Substitutions in a nanobody directed at a DUF4440 domain protein

The target, a DUF4440 domain-containing protein from Actinomycetes: MSTTDRVAAGPAVDDPAVHAEVAAAFARYEAALVAGDQAVLNESFWASPDTVRFGIADHQQGIDELRAWRATQGPLDGRDTHDTRITTFGTDTAVVTTLFRYPGRPVVGRQSQTWVRMSVGWRIVSAHVSEIGSAST

The starting nanobody: EVQLQESGGGLVQAGGSLRLSCAASGSISSSKTMGWYRQAPGKQREVVAVILSSGKANYVDSVKGRFTISRDNAKNTVYLQMNSLKPEDTAVYYCNVWDSLTEVDEEWGKGTLVTVSS

The two are predicted to dock like this:
């Protein structure tokens, strides 16, 4: 049994307790998006100059740009998510991807987020958002 | 301790322009974010625009393309150039200063009234 390298090679994947924690953090974040809850939205992002968000039409580098940008954003009308996938690696890292739509928009949104368990809880350290088909018109 | 004083409000016809200024006295960290907010009668105060010390600005959708926020860090002053004004822009405009990296309390000005007539 030559398993030392394989046993030590990678983290546990999708530990159910860790997965449940990330699912709760993601659900809280998504509810805050719908409600326009600025405090929860800002708290959900890692408070660091290295945090990054690439939006559909903009981007923010660092938590200062993120919070200044967030201040000008309102609640999301009727945001609907589906096909959400959460994958956890060890106890402290996760990737969340989801599809989303808004009423009256004939496009599909895609969101990818990297979450890390910081001393203060789960935080988004990187986010990317795109749409399929919006540029054709 | 920071004190904020807005100026530049007044009455203007729709399609017109106004420029608001807000001077801060006292000590302001160069890291602080400055912004303009407004409150129409019977409505909650809402953000209009914010600007970081780097000069990077963000706007609510209802004013994009019409309003421009700027700042002069040497003078601790933030400006709001308002063009193509509409009656729905009528409000008391407030400036504020806040720090996104610390938990220091926000500071608010006393406001300046902007009235846009049709």
């Amino acid at each position: 049994m030559s398993t030392t390298d394989r046993v030590a090679a990678g983290p546990a994947v999708d530990d159910p307790a860790v997965h449940a924690e990330v699912a709760a953090a993601f659900a809280r974040y998504e509810a805050a998006l719908v409600a326009g809850d600025q405090a929860v939205l800002n708290e959900s992002f890692w408070a660091s100059p290295d945090t990054v968000r690439f939006g559909i039409a903009d981007h923010q580098q660092g938590i200062d740009e993120l919070r200044a940008w967030r201040a000008t954003q309102g609640p999301l009308d009727g945001r609907d998510t589906h096909d959400t996938r959460i994958t956890t690696f060890g106890t402290d890292t996760a990737v969340v991807t989801t599809l989303f739509r808004y009423p009256g928009r004939p496009v599909v949104g895609r969101q990818s987020q990297t979450w890390v368990r910081m001393s203060v809880g789960w935080r988004i350290v990187s986010a990317h958002v795109s749409e399929i088909g919006s540029a054709s018109t | 301790e920071v004190q904020l004083q807005e100026s530049g409000g007044g009455l203007v016809q729709a399609g017109g322009s106004l420029r608001l200024s807000c001077a801060a006295s006292g000590s302001i960290s160069s890291s602080k974010t400055m912004g303009w907010y407004r409150q129409a009668p019977g409505k909650q105060r809402e953000v209009v625009a914010v600007i970081l010390s780097s000069g990077k600005a963000n706007y609510v959708d209802s004013v994009k393309g019409r309003f421009t926020i700027s700042r002069d860090n040497a003078k601790n002053t933030v400006y709001l150039q308002m063009n193509s004004l509409k009656p729905e822009d009528t409000a008391v405009y407030y400036c504020n200063v806040w720090d996104s990296l610390t938990e220091v309390d926000e500071e608010w000005g006393k406001g300046t009234l902007v009235t846009v007539s049709s």

The site centred on a target helix running from Ile63 to Thr72, with His59 and Gln60 on a neighbouring strand. Nanobody residues Val47, Val50, Leu52, Asn58 and Val60 lay against this helix, Lys56 paired with target Glu65, and CDR3 met target Asp64 and Arg67. Numbering is sequential along each chain, not by an antibody scheme.

All structures and outcomes here were computed, and none was checked by experiment. Each trial altered the nanobody and was compared with the working design, the best up to that point.

Trial 1. Tyrosine in place of both Lys56 and Ser100 ranked worse. Lys56 had formed a salt bridge with target Glu65 and a hydrogen bond to the backbone of target His59, while Ser100 had hydrogen-bonded to target Asp64 and Arg67. Tyrosine cannot supply lysine's charge, but the variant had no reliable binding pose, and neither substitution could be blamed alone.

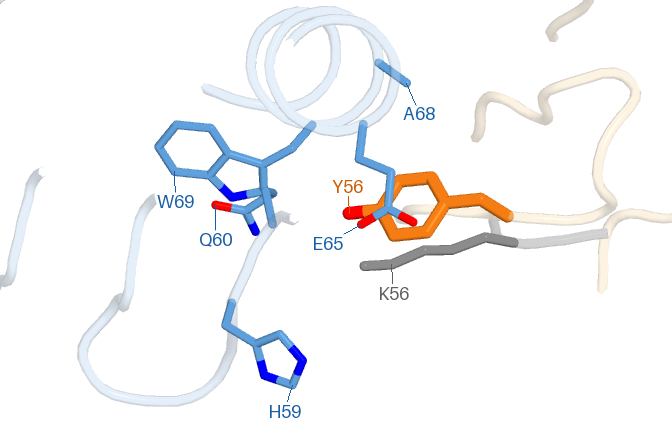
Tyrosine in place of Lys56 near target His59 and Glu65, with the old side chain gray, the new one orange and target residues blue. Only one of the repeated predictions is pictured each time, with dashes for its possible hydrogen bonds; the description keeps to bonds found in a majority of the models.

Trial 2. With methionine in place of Val50 and histidine in place of Lys56, the design ranked far worse and could not be placed with confidence. Val50 had rested on target Ala68, where a longer side chain may not fit. Histidine, short and mostly uncharged, was probably also a poor partner for target Glu65.

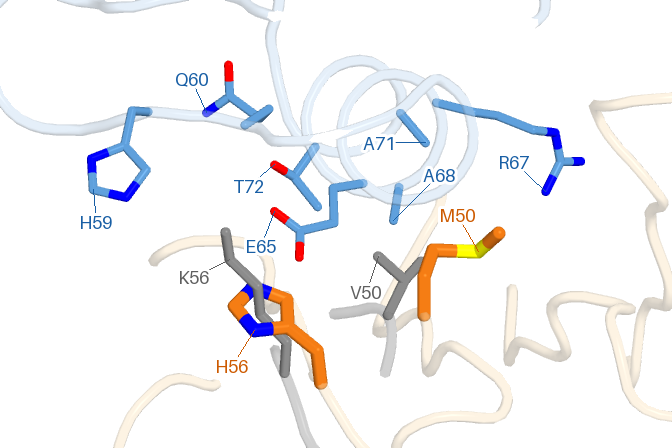
Methionine in place of Val50 and histidine in place of Lys56, near target His59, Glu65 and Ala68.

Trial 3. Proline in place of Ser100, together with tyrosine in place of Leu101, strengthened the modelled interaction. Proline traded serine's hydrogen bond to target Asp64 for packing against it and kept the backbone hydrogen bond to Arg67. Tyrosine lay against target Ile63 and Asp64, which leucine had only grazed. A stiffer loop and a broader side chain may both have helped, and the pair entered the working design.

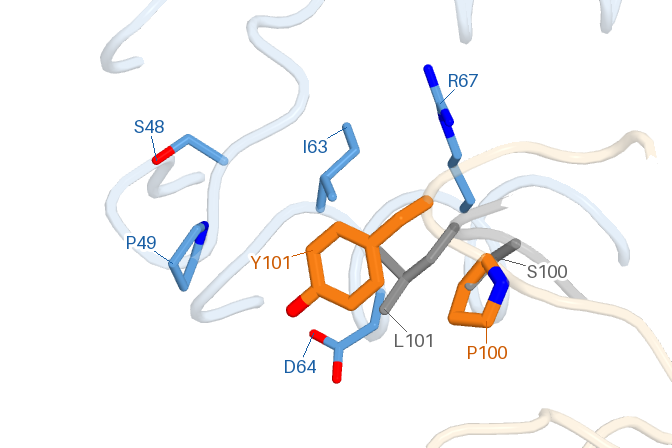
Proline in place of Ser100 and tyrosine in place of Leu101, beside target Ile63, Asp64 and Arg67.

Trial 4. Phenylalanine in place of Asn58 ranked better. Asparagine had touched target Trp69 and Thr72, whereas the ring spanned Glu65, Ala68 and Trp69, a largely nonpolar patch that plausibly suited it. The substitution was kept, although nanobody Lys56 lost its hydrogen bond, Trp98 lost contact with target Arg67, and Val47 shifted from target Thr72 to Ala71.

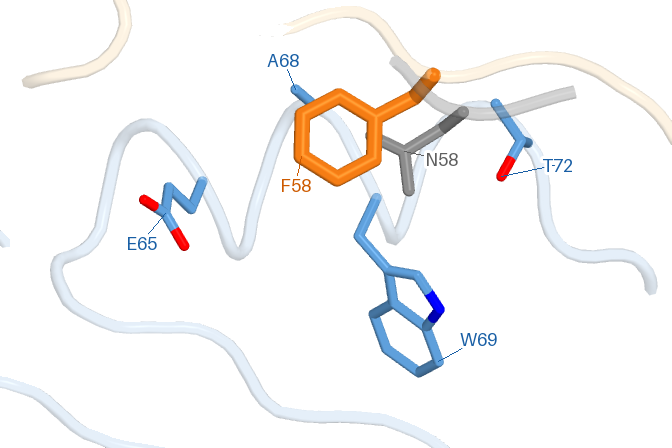
Phenylalanine in place of Asn58, with target Glu65, Ala68, Trp69 and Thr72.

Trial 5. Serine in place of Tyr101 was predicted to be harmful. In the working design, the tyrosine now covered target Ser48, Pro49 and Ile63. Serine gave up that packing, and neither its backbone hydrogen bond to target Arg67 nor contacts gained elsewhere made up the difference. This suggested that the ring itself mattered, and tyrosine stayed.

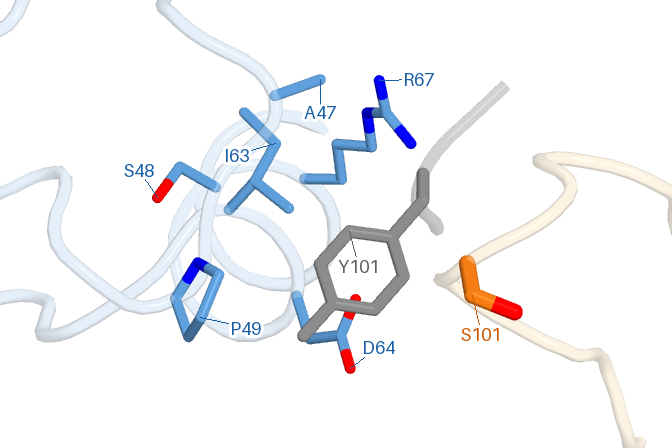
Serine in place of Tyr101, near target Ser48, Pro49, Ile63 and Arg67.

Trial 6. Valine in place of Thr33, arginine in place of Lys56 and aspartate in place of Glu103 together ranked better. Valine added packing on target Ala68, as did nanobody Trp98. Arginine kept the salt bridge to target Glu65 and restored the hydrogen bond to the His59 backbone, a double role suited to its forked tip. The shorter aspartate lost glutamate's salt bridge to target Arg67. All three were carried forward, their separate contributions unknown.

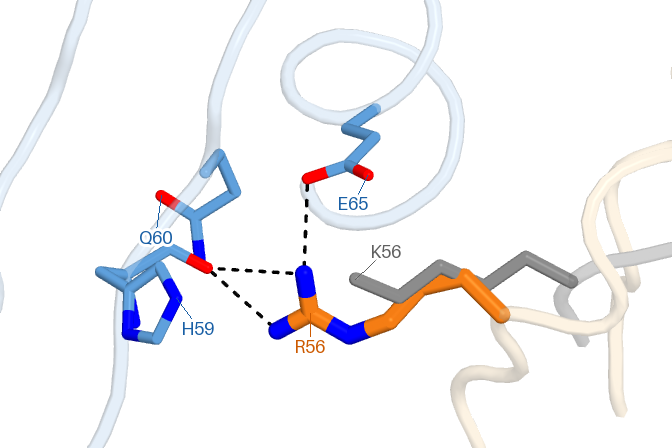
Arginine in place of Lys56, with target His59, Gln60 and Glu65.

Trial 7. Asparagine in place of Asp105 left the ranking essentially unchanged. Neither residue made steady contact with the target, which probably explained why the charge mattered little. Aspartate was retained.

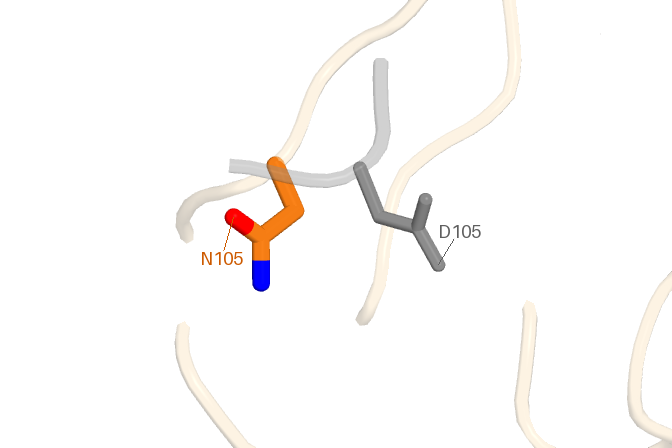
Asparagine in place of Asp105, with no target residue near enough to show.

Trial 8. Phenylalanine in place of Ser29 was predicted to be harmless but no real help, and was not adopted. Nanobody Tyr101 gained a backbone hydrogen bond to target Arg67, but the new CDR1 ring, like serine, found nothing on the target to rest against.

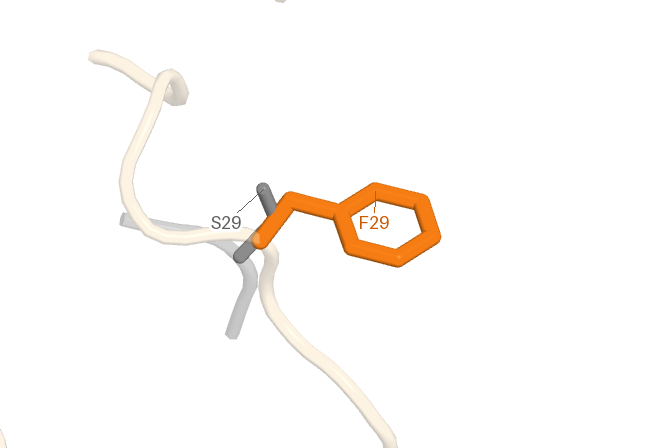
Phenylalanine in place of Ser29, with no target residue close enough to draw.

Trial 9. With threonine in place of Val104, the modelled interaction stayed about as strong. Neither of these similarly shaped residues engaged the target. Nanobody Tyr101 gained contacts with target Asp64 and Arg67, and nanobody Asp103 hydrogen-bonded to target Asn42, without evident benefit. Valine remained.

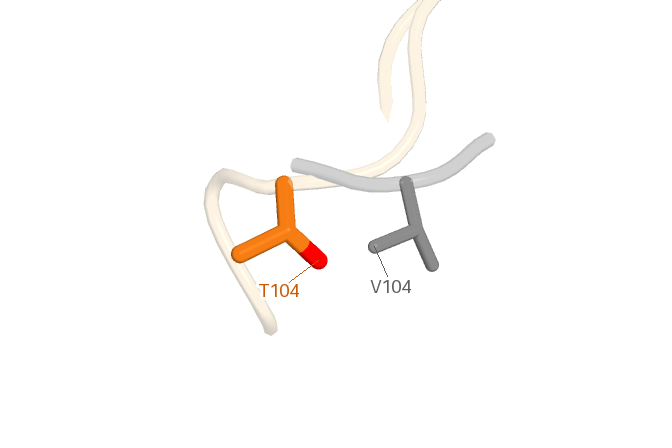
Threonine in place of Val104, with no target residue within drawing range.

Trial 10. Histidine in place of nanobody Tyr59 ranked about the same and was set aside. Both rings only brushed target Thr72, suggesting a peripheral position, although the adjacent nanobody Val60 gained packing on that threonine.

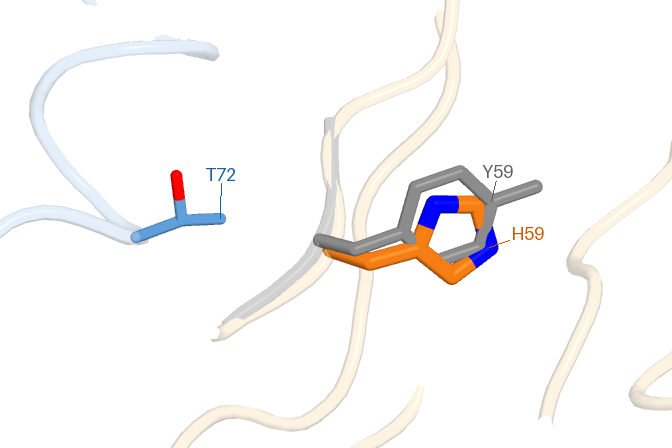
Histidine in place of nanobody Tyr59, near target Thr72.

Trial 11. Combining phenylalanine in place of Ser29, threonine in place of Val104 and asparagine in place of Asp105 made no clear difference to the ranking. None held a contact with the target, though nanobody Val60 and Tyr101 gained some. Three individually neutral substitutions did not add up to a gain, and the working design stood.

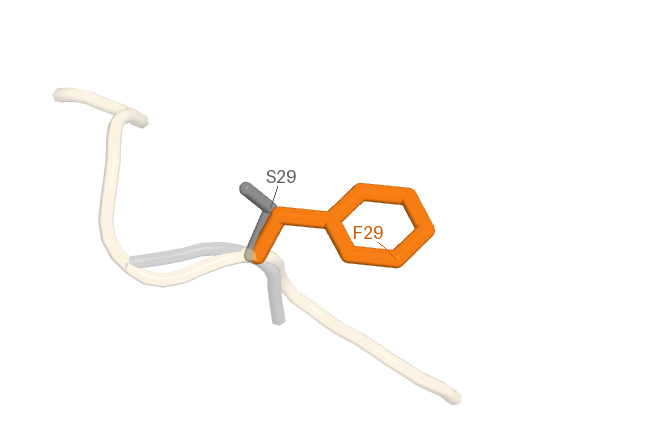
Phenylalanine in place of Ser29 in the combined variant, with no target residue near enough to show.

Trial 12. Isoleucine in place of Val33, tyrosine in place of Arg56 and valine in place of Tyr101 weakened the modelled interaction. The nanobody took a different pose, with Ile33 on target Arg28 and Val40, Tyr56 on target Val34, Ala35 and Asp77, and Val101 making no steady contact. Losing both the Glu65 salt bridge and the ring on target Ile63 may have released the original site. The variant was dropped.

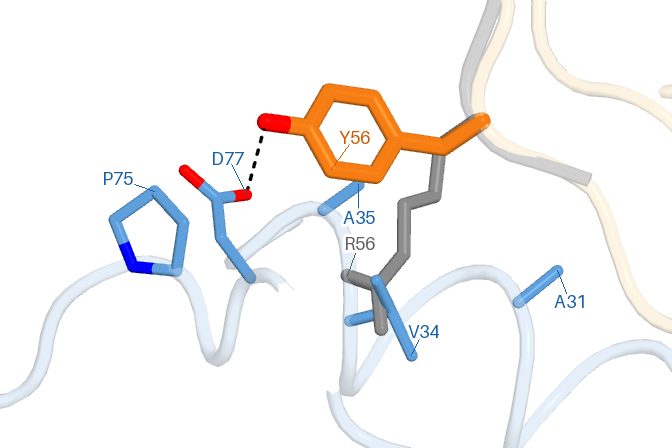
Tyrosine in place of Arg56 near target Val34, Ala35 and Asp77, with the old binder laid onto the variant's pose.

Trial 13. A variant with histidine in place of Arg56, glutamine in place of Phe58 and glutamate in place of Pro100 ranked far worse, and no dependable pose emerged. It gave up the charged partner of target Glu65 and the ring on Trp69, and put a negative charge where proline had met target Asp64. Any of these could have contributed.

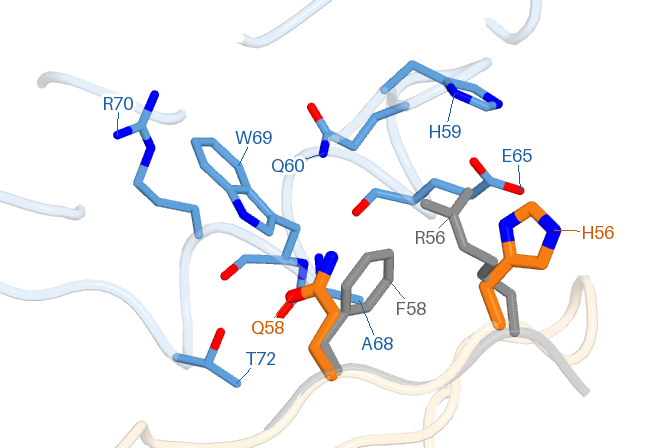
Glutamine in place of Phe58 and histidine in place of Arg56, laid onto the earlier design's pose near target His59, Glu65 and Trp69.

Trial 14. Arginine in place of Leu52 was predicted to be very harmful, leaving the pose uncertain. Leucine had nestled against target Asp64, Glu65 and Ala68. Two nearby acids might seem to invite arginine, but the position apparently needed compact nonpolar packing and could not accommodate a long, charged side chain.

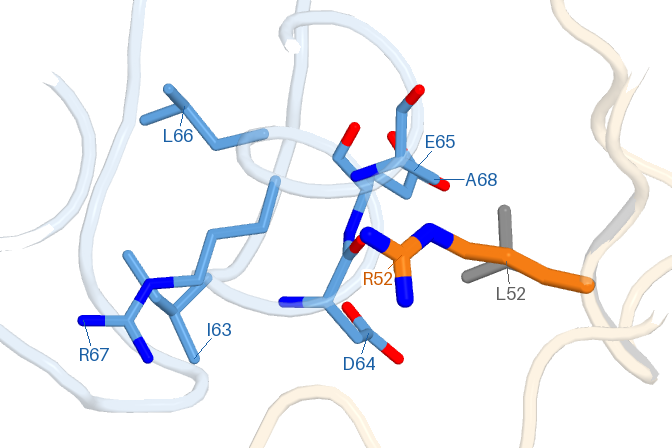
Arginine in place of Leu52, laid onto the earlier design's pose near target Asp64, Glu65 and Ala68.

Trial 15. Leucine in place of Trp98 made the modelled interaction much weaker. The broad indole had lain against target Arg67 and Ala68, while leucine held on to neither. Being hydrophobic was apparently not enough without tryptophan's reach and flat face.

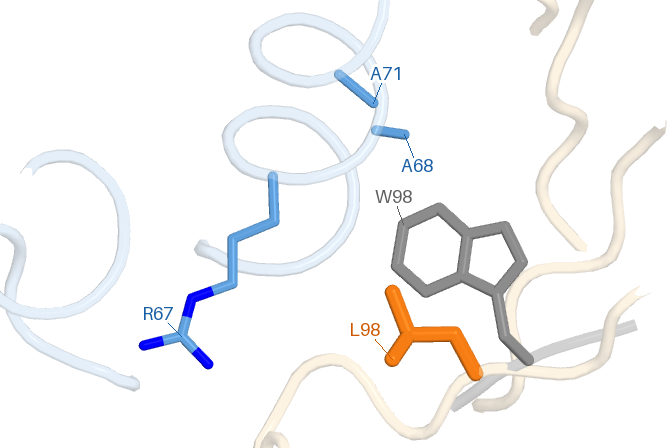
Leucine in place of Trp98, with target Arg67, Ala68 and Ala71.

Trial 16. Methionine in place of Phe58 ranked worse. It touched the same target residues, Glu65, Ala68 and Trp69, so the contacts alone did not explain the result. A rigid ring may have fitted that surface better than a flexible chain.

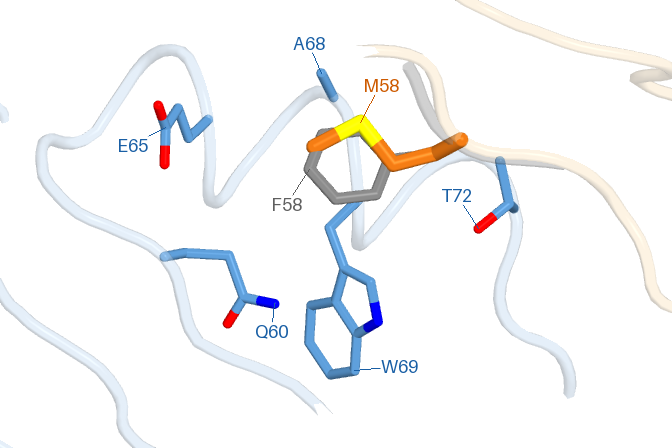
Methionine in place of Phe58, with target Glu65, Ala68 and Trp69.

The best design was the one from trial 6, which ranked far better than the start and had a confidently predicted interface. Its new residues were Val33, Arg56, Phe58, Pro100, Tyr101 and Asp103.

Its sequence: EVQLQESGGGLVQAGGSLRLSCAASGSISSSKVMGWYRQAPGKQREVVAVILSSGRAFYVDSVKGRFTISRDNAKNTVYLQMNSLKPEDTAVYYCNVWDPYTDVDEEWGKGTLVTVSS

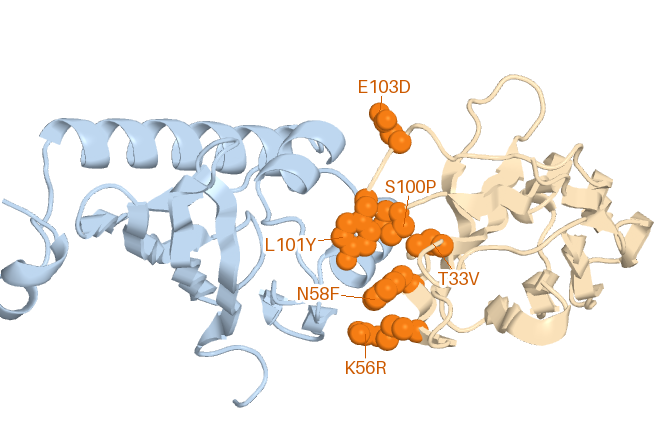
The whole final complex, with the target pale blue, the nanobody pale orange and side chains that differ from the start as orange spheres.

The predictions favored a binder that covered the target helix with close-fitting nonpolar side chains. Nanobody Val33, Val50 and Leu52 gathered around target Ala68, with Val47 on Thr72. Aromatic rings were preferred at three positions: Phe58 against target Trp69, Trp98 against Arg67 and Ala68, and Tyr101 against Ile63. Nanobody Arg56 gave target Glu65 a long, positive partner, and Pro100 met Asp64 while its backbone bonded to Arg67, although neither substitution was tested alone.

The predictions argued against arginine at nanobody position 52 and against the non-aromatic replacements tried at 58, 98 and 101. Every variant lacking lysine or arginine at 56 also ranked worse, though each carried other substitutions. Changes at 29, 59, 104 and 105, at or beyond the edge of the interface, offered no clear predicted gain.